An arginine on a loop stands apart from the helices that make up most of this binding site, its positive charge carried at the end of a long, flexible side chain. The target is a ferritin-like domain-containing protein from Rhodospirillales, possibly just one domain of it, and the binder is a 66-residue minibinder. All structures and binding outcomes here are computed, not measured.

Target sequence: MDEIQQLMIDQLKDAHSAEKQALRGMAKMLKNASSQALKDCIQTHIDQTQKQVERVEQALEMVGGKPGRKVCEAMRGLIEEAQGEMGEHDKGPMMDVLIIAAAQRIEHYEIAAYGTMVTLAKAAGENKLADLLAKTLAEEKDTDGKLTEVAEGEVNPAFISHARGEDEEEEEEPANENRRGGRRRSA

Starting binder: QSLAEELQEIIDELKIEIEIVFEKAKYYARKGGPEADDMIDELVALYEELEDILVTVEDMYDIAAQ

Structure prediction before any mutation:
Amino acid sequence: MDEIQQLMIDQLKDAHSAEKQALRGMAKMLKNASSQALKDCIQTHIDQTQKQVERVEQALEMVGGKPGRKVCEAMRGLIEEAQGEMGEHDKGPMMDVLIIAAAQRIEHYEIAAYGTMVTLAKAAGENKLADLLAKTLAEEKDTDGKLTEVAEGEVNPAFISHARGEDEEEEEEPANENRRGGRRRSA
Amino acid sequence: QSLAEELQEIIDELKIEIEIVFEKAKYYARKGGPEADDMIDELVALYEELEDILVTVEDMYDIAAQ
């Protein structure tokens, strides 16, 4: 087995572990997210990531490798940080900021990992492998961009307003409280 | 039936169970609510345990198939 094949197998084994860990992490992020835009983004990416696991397995087969026991330590660290932060906070605007921060760190790790594999595959003349992995790279870049859009358009402004005690009633009016039985009631 | 063939059947069954467990976790994650939160935690923990078992059985298969 030449060094090019061995390096590609090792990178794909690491990515396989990383993708499976990301799936578990995103299920918990989705559980803890409050913003619907954030939930939709995470939900879409969970479905993509399930297919990306299959795609890494296909890539491994193409290069004569298979999944193994290797654990991606970088992704384990990212997931552990995310889980710790979610466990220390209530659901709400701050939690959503923390979820996006964790998710974007995950995406950038994957962008770097797949970027390395795509360029290496191209240099080796493995164009089918490069095209397969480039699909995942594009999906990770797209998800990262969407997370930035959600952060800038909704999540960050909501957190800043919440943290400052600035409840602007531009989108939530007293009528919403009246629909829940009108007057204040304790549960 | 050889040991490798028996291990392959176990691998196939584990993969089915792993998929079922994660699909349930996805369902509850989309549904939401406090009951769903507890179910997701349990299902993710079970998913992780089944994945660890699968890796072990796949290693056993590799040895048996040599």

That arginine is the target's R69. The binder's first helix lies against target residues L23, L30, Q43, I46, D47 and Q50, while its second offers acidic side chains to K20, R24, K31, K66, R69 and K91. Every substitution is made in the binder, and each mutant is compared with the parent sequence, the best design up to that point.

Changing D to N at position 41, in the second helix, is expected to reduce affinity. D41 forms a salt bridge with the target's K31, whereas N41 makes no lasting contact. The side chains are similar in size, so the lost charge is the likely cause.

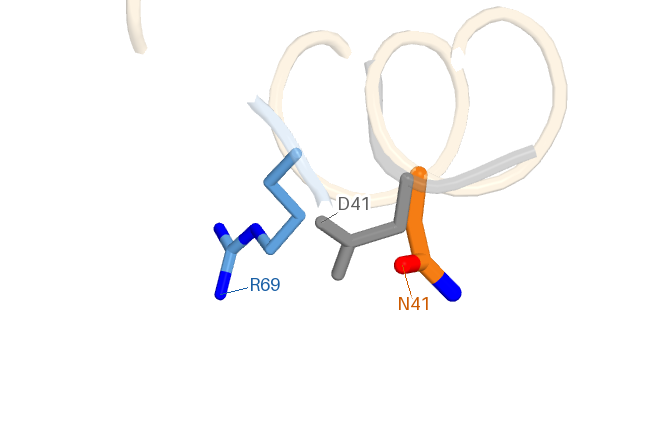
D to N at position 41, with target R69 and the old binder overlaid on the new pose; close-ups show the old side chain in gray, the new in orange and target residues in blue. In every panel, a dashed line is a polar contact in that particular model; the text follows the consensus of the predictions, so the two can differ.

With A to P at position 29 and V to L at position 44, the mutant is less likely to bind, by the model. The binder sits differently: position 29 leaves the target's L30, and position 44 moves from R24 and K28 to R69 and K70. Proline may disturb the first helix, but this mutant cannot separate the substitutions.

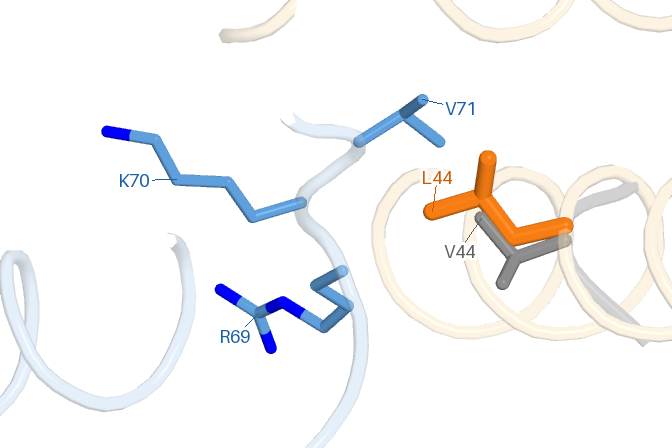
V to L at position 44, with target R69, K70 and V71 and the old binder overlaid on the new pose.

Together, R to Y at position 30 and D to E at position 52 are predicted to improve binding. R30 only rests against the target's Q43. Y30 lies against the target's L30, K39 and Q43 and hydrogen-bonds to Q36, D40 and the K39 backbone, a setting that suits a broad ring with a polar tip. E52 forms a salt bridge with R69 that the shorter D52 does not. Either could account for the gain, and both enter the parent sequence.

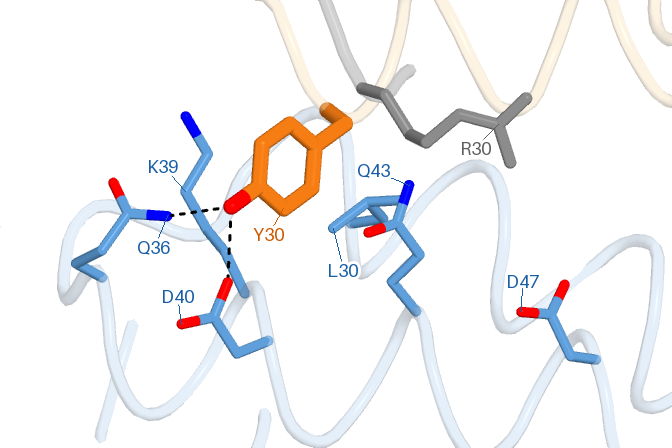
R to Y at position 30, with target L30, Q36, K39, D40, Q43 and D47.

Predicted affinity is far lower with Y to Q at position 30 and E to D at position 48. Q30 touches and hydrogen-bonds to the target's Q43 alone, and the binder's A29 loses contact with K31. D48 keeps the contact and salt bridge with the target's R24. Losing the tyrosine therefore looks the likelier cause, though it is not tested alone.

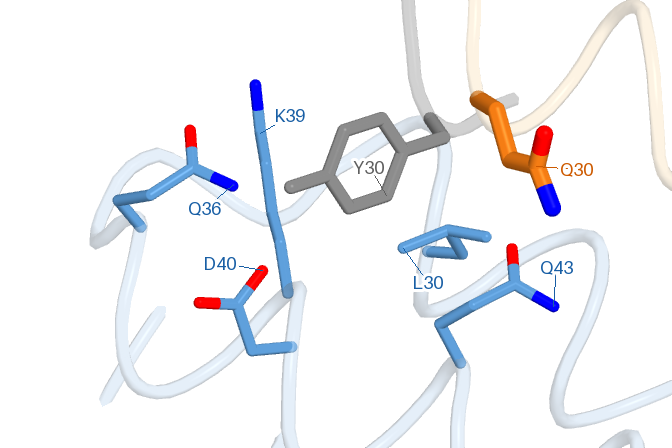
Y to Q at position 30, with target L30, Q36, K39, D40 and Q43.

The pairing of F to W at position 22 and D to H at position 41 is predicted to be very harmful. In the parent sequence, F22 nestles among the target's L23, I46 and Q50, and D41 pairs with K31. The mutant cannot be placed reliably, so its contacts are unknown. A bulkier ring and a missing negative charge are both plausible causes.

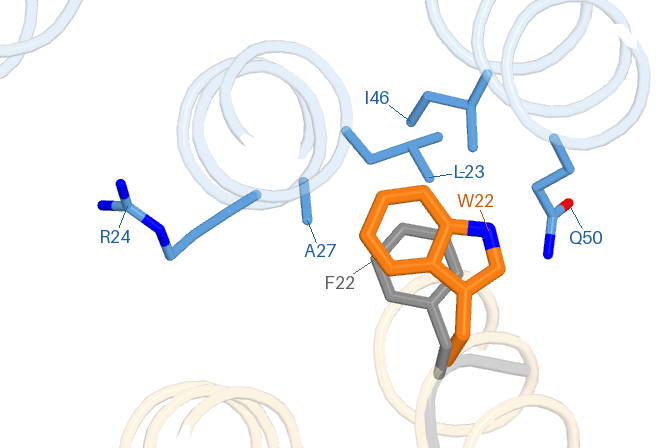
F to W at position 22, with target L23, R24, A27, I46 and Q50 and the mutant overlaid on the parent's pose.

On its own, E to F at position 23 is expected to reduce affinity sharply. E23, in the first helix, hydrogen-bonds to the target's Q50, which a phenyl ring cannot do. Again the model finds no trustworthy arrangement, so the missing bond and the added bulk remain only possible explanations.

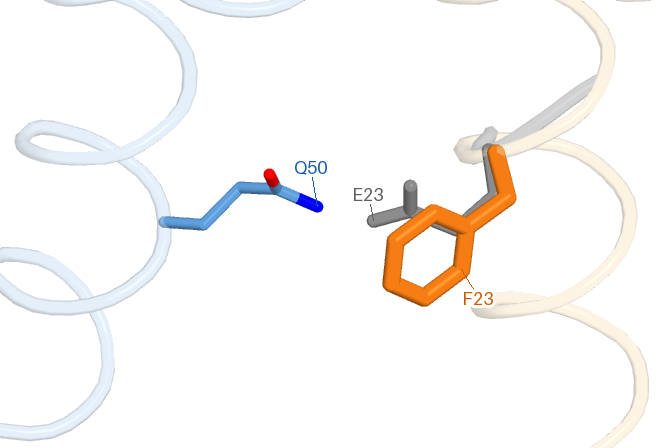
E to F at position 23, with target Q50 and the mutant overlaid on the parent's pose.

Substituting D to E at position 59 is predicted to be helpful. Both acids form a salt bridge with the target's R69, but here E59 also lies against the arginine. Its extra methylene probably allows a closer fit. E59 joins the parent sequence.

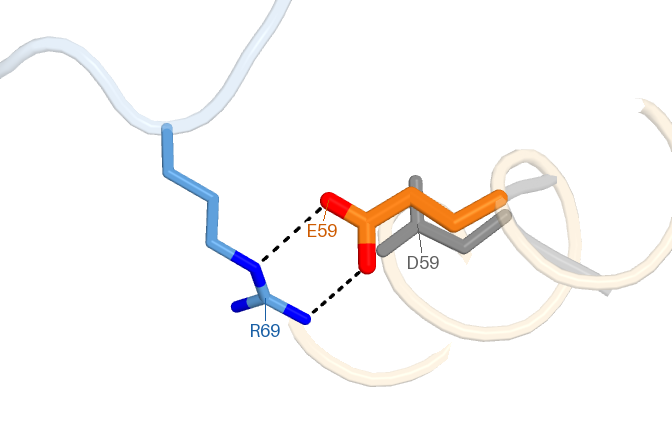
D to E at position 59, with target R69.

Made alone, V to L at position 44 is expected to enhance affinity. V44 touches the target's R24 and K28, while L44 touches A27 and K28. Leucine's longer reach may suit the small, nonpolar alanine, and the result points to proline as the trouble in the earlier pairing, although the parent has since changed. L44 is carried forward.

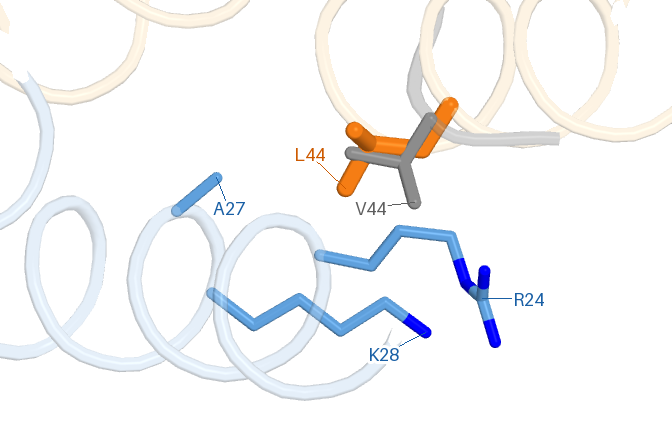
V to L at position 44, with target R24, A27 and K28.

Combining D to W at position 41 with E to Q at position 48 is predicted to impair binding. W41 gives up the salt bridge with the target's K31 and finds no replacement. Q48 still touches R24 but cannot pair with its charge. The salt bridges from binder D37 to K91 and from binder E52 to R69 also vanish. Removing acids opposite this basic surface seems costly, though neither substitution is isolated.

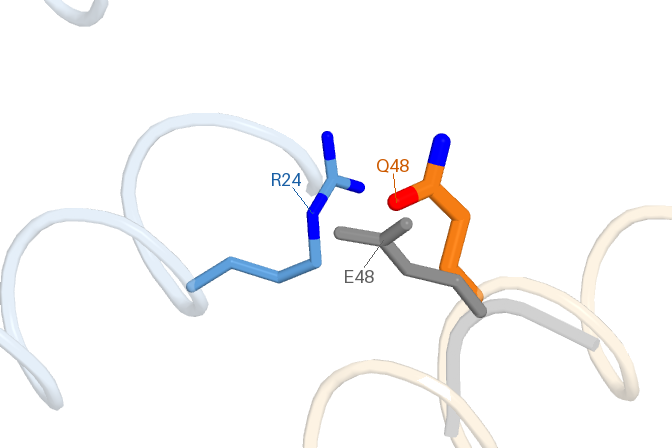
E to Q at position 48, with target R24.

A mutant carrying D to Q at position 37 and E to D at position 59 has lower predicted affinity. Q37 touches the target's K31 but lacks the salt bridge that D37 makes with K91. D59 still pairs with R69, yet binder E52 no longer does, and binder D62 loses its packing against K66. Since position 59 reverts to an acid that fared worse before, the loss cannot be assigned to position 37 alone.

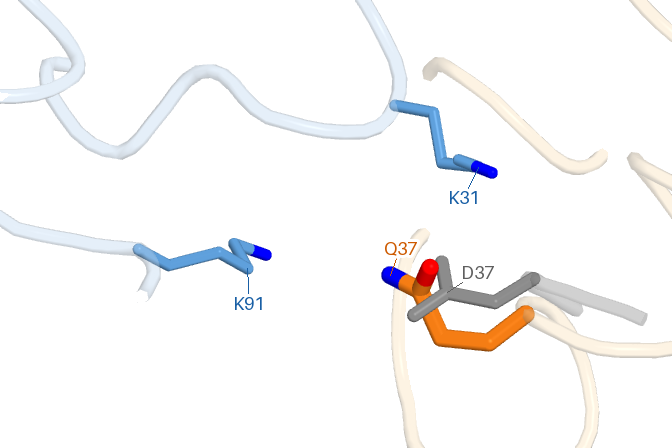
D to Q at position 37, with target K31 and K91.

With I to A at position 40 and V to L at position 55, the binder is more likely to bind, by the model. I40 rests against the target's K31 and V55 against R69, whereas A40 only grazes K31 and L55 only brushes G68 and R69. Binder D41 now also leans on K31, while binder E51 loses its packing against K20. These contacts do not readily explain the gain. Both substitutions pass into the parent sequence.

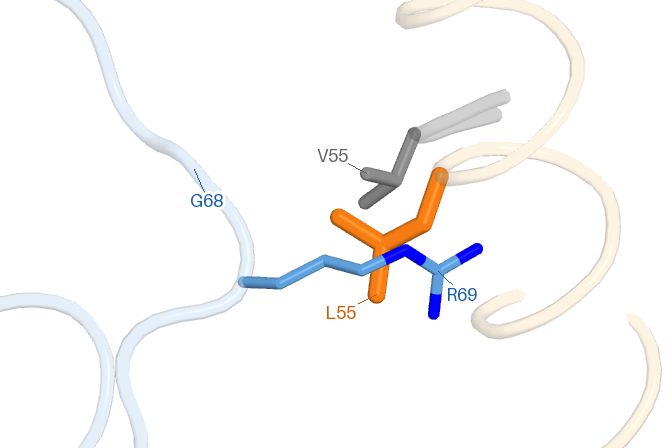
V to L at position 55, with target G68 and R69.

The substitution E to A at position 19 is predicted to be harmless, with no clear benefit. Neither side chain keeps in touch with the target from this spot on the first helix, and E19 stays.

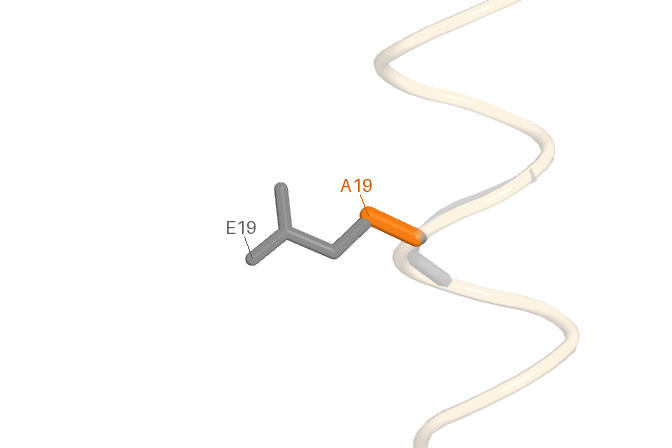
E to A at position 19, with no target residue near enough to draw.

Predicted affinity is about the same after S to T at position 2. This loop residue engages the target in neither form, and the parent sequence keeps S2.

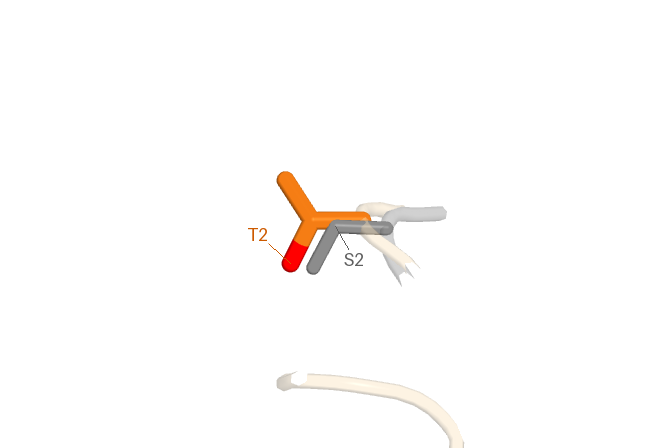
S to T at position 2, with no target residue near enough to draw.

Changing F to Y at position 22 is predicted to impair binding. Y22 keeps the contacts of F22 with the target's L23, A27, I46 and Q50, and even adds a hydrogen bond to the L23 backbone. That bond may not repay the cost of fitting a hydroxyl into a snug, largely nonpolar site, a reading consistent with the earlier tryptophan mutant.

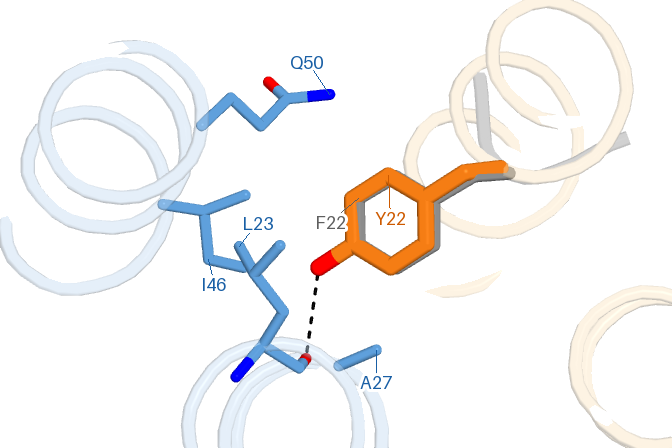
F to Y at position 22, with target L23, A27, I46 and Q50.

For A to Y at position 29, predicted affinity is essentially unchanged. Y29 adds the target's A27 to the L30 and K31 that A29 touches. However, binder D41 loses its packing against K31, and binder E23 comes near the like-charged target D47. These effects may cancel, and A29 is retained.

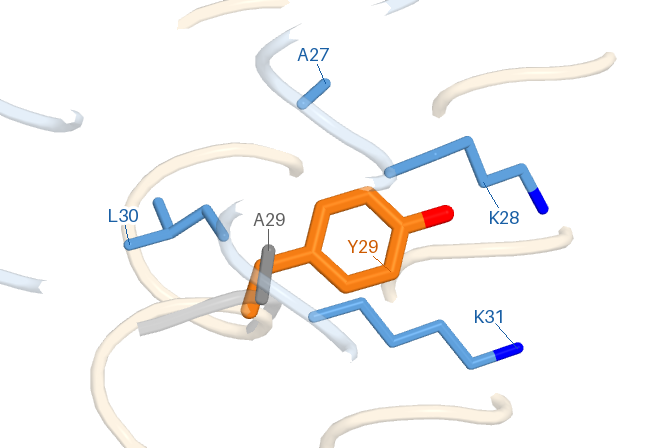
A to Y at position 29, with target A27, K28, L30 and K31.

The best design overall carries Y30, A40, L44, E52, L55 and E59. Its interface is modelled with confidence, and its predicted affinity is far higher than that of the starting binder.

Final binder: QSLAEELQEIIDELKIEIEIVFEKAKYYAYKGGPEADDMADELLALYEELEEILLTVEEMYDIAAQ

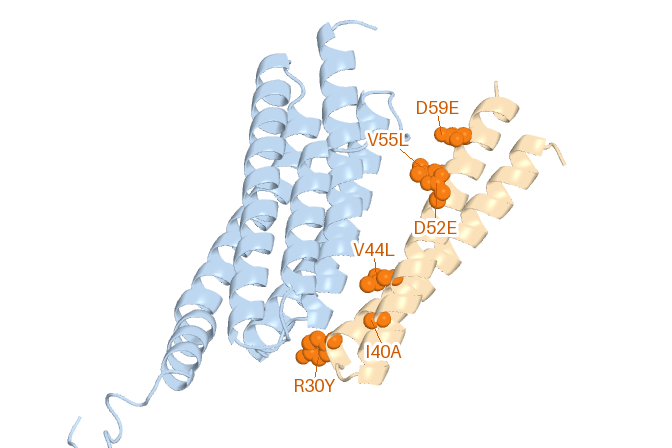
The final complex, with the target in pale blue, the binder in pale orange and side chains that differ from the start as orange spheres.

On the binder's first helix, the predictions favor phenylalanine at position 22 against the target's L23, A27, I46 and Q50, and glutamate at position 23 to hydrogen-bond with Q50. The best design also uses K26 to reach the target's D47 and Q50, and Y30 to combine ring packing with hydrogen bonds around Q36, K39 and D40.

On the second helix, they favor leucine at position 44 against the target's A27 and K28, and acids facing its basic residues: D37 for K91, D41 for K31, E48 for R24, E51 for K20, D62 for K66, and E52 and E59 for R69, to which binder T56 also hydrogen-bonds. Support is most direct for D41, L44 and E59, each tested singly. The predictions argue against neutralizing these acids, enlarging the ring at position 22, replacing E23 with a bulky nonpolar residue and, less firmly, giving up Y30 or placing proline in the first helix.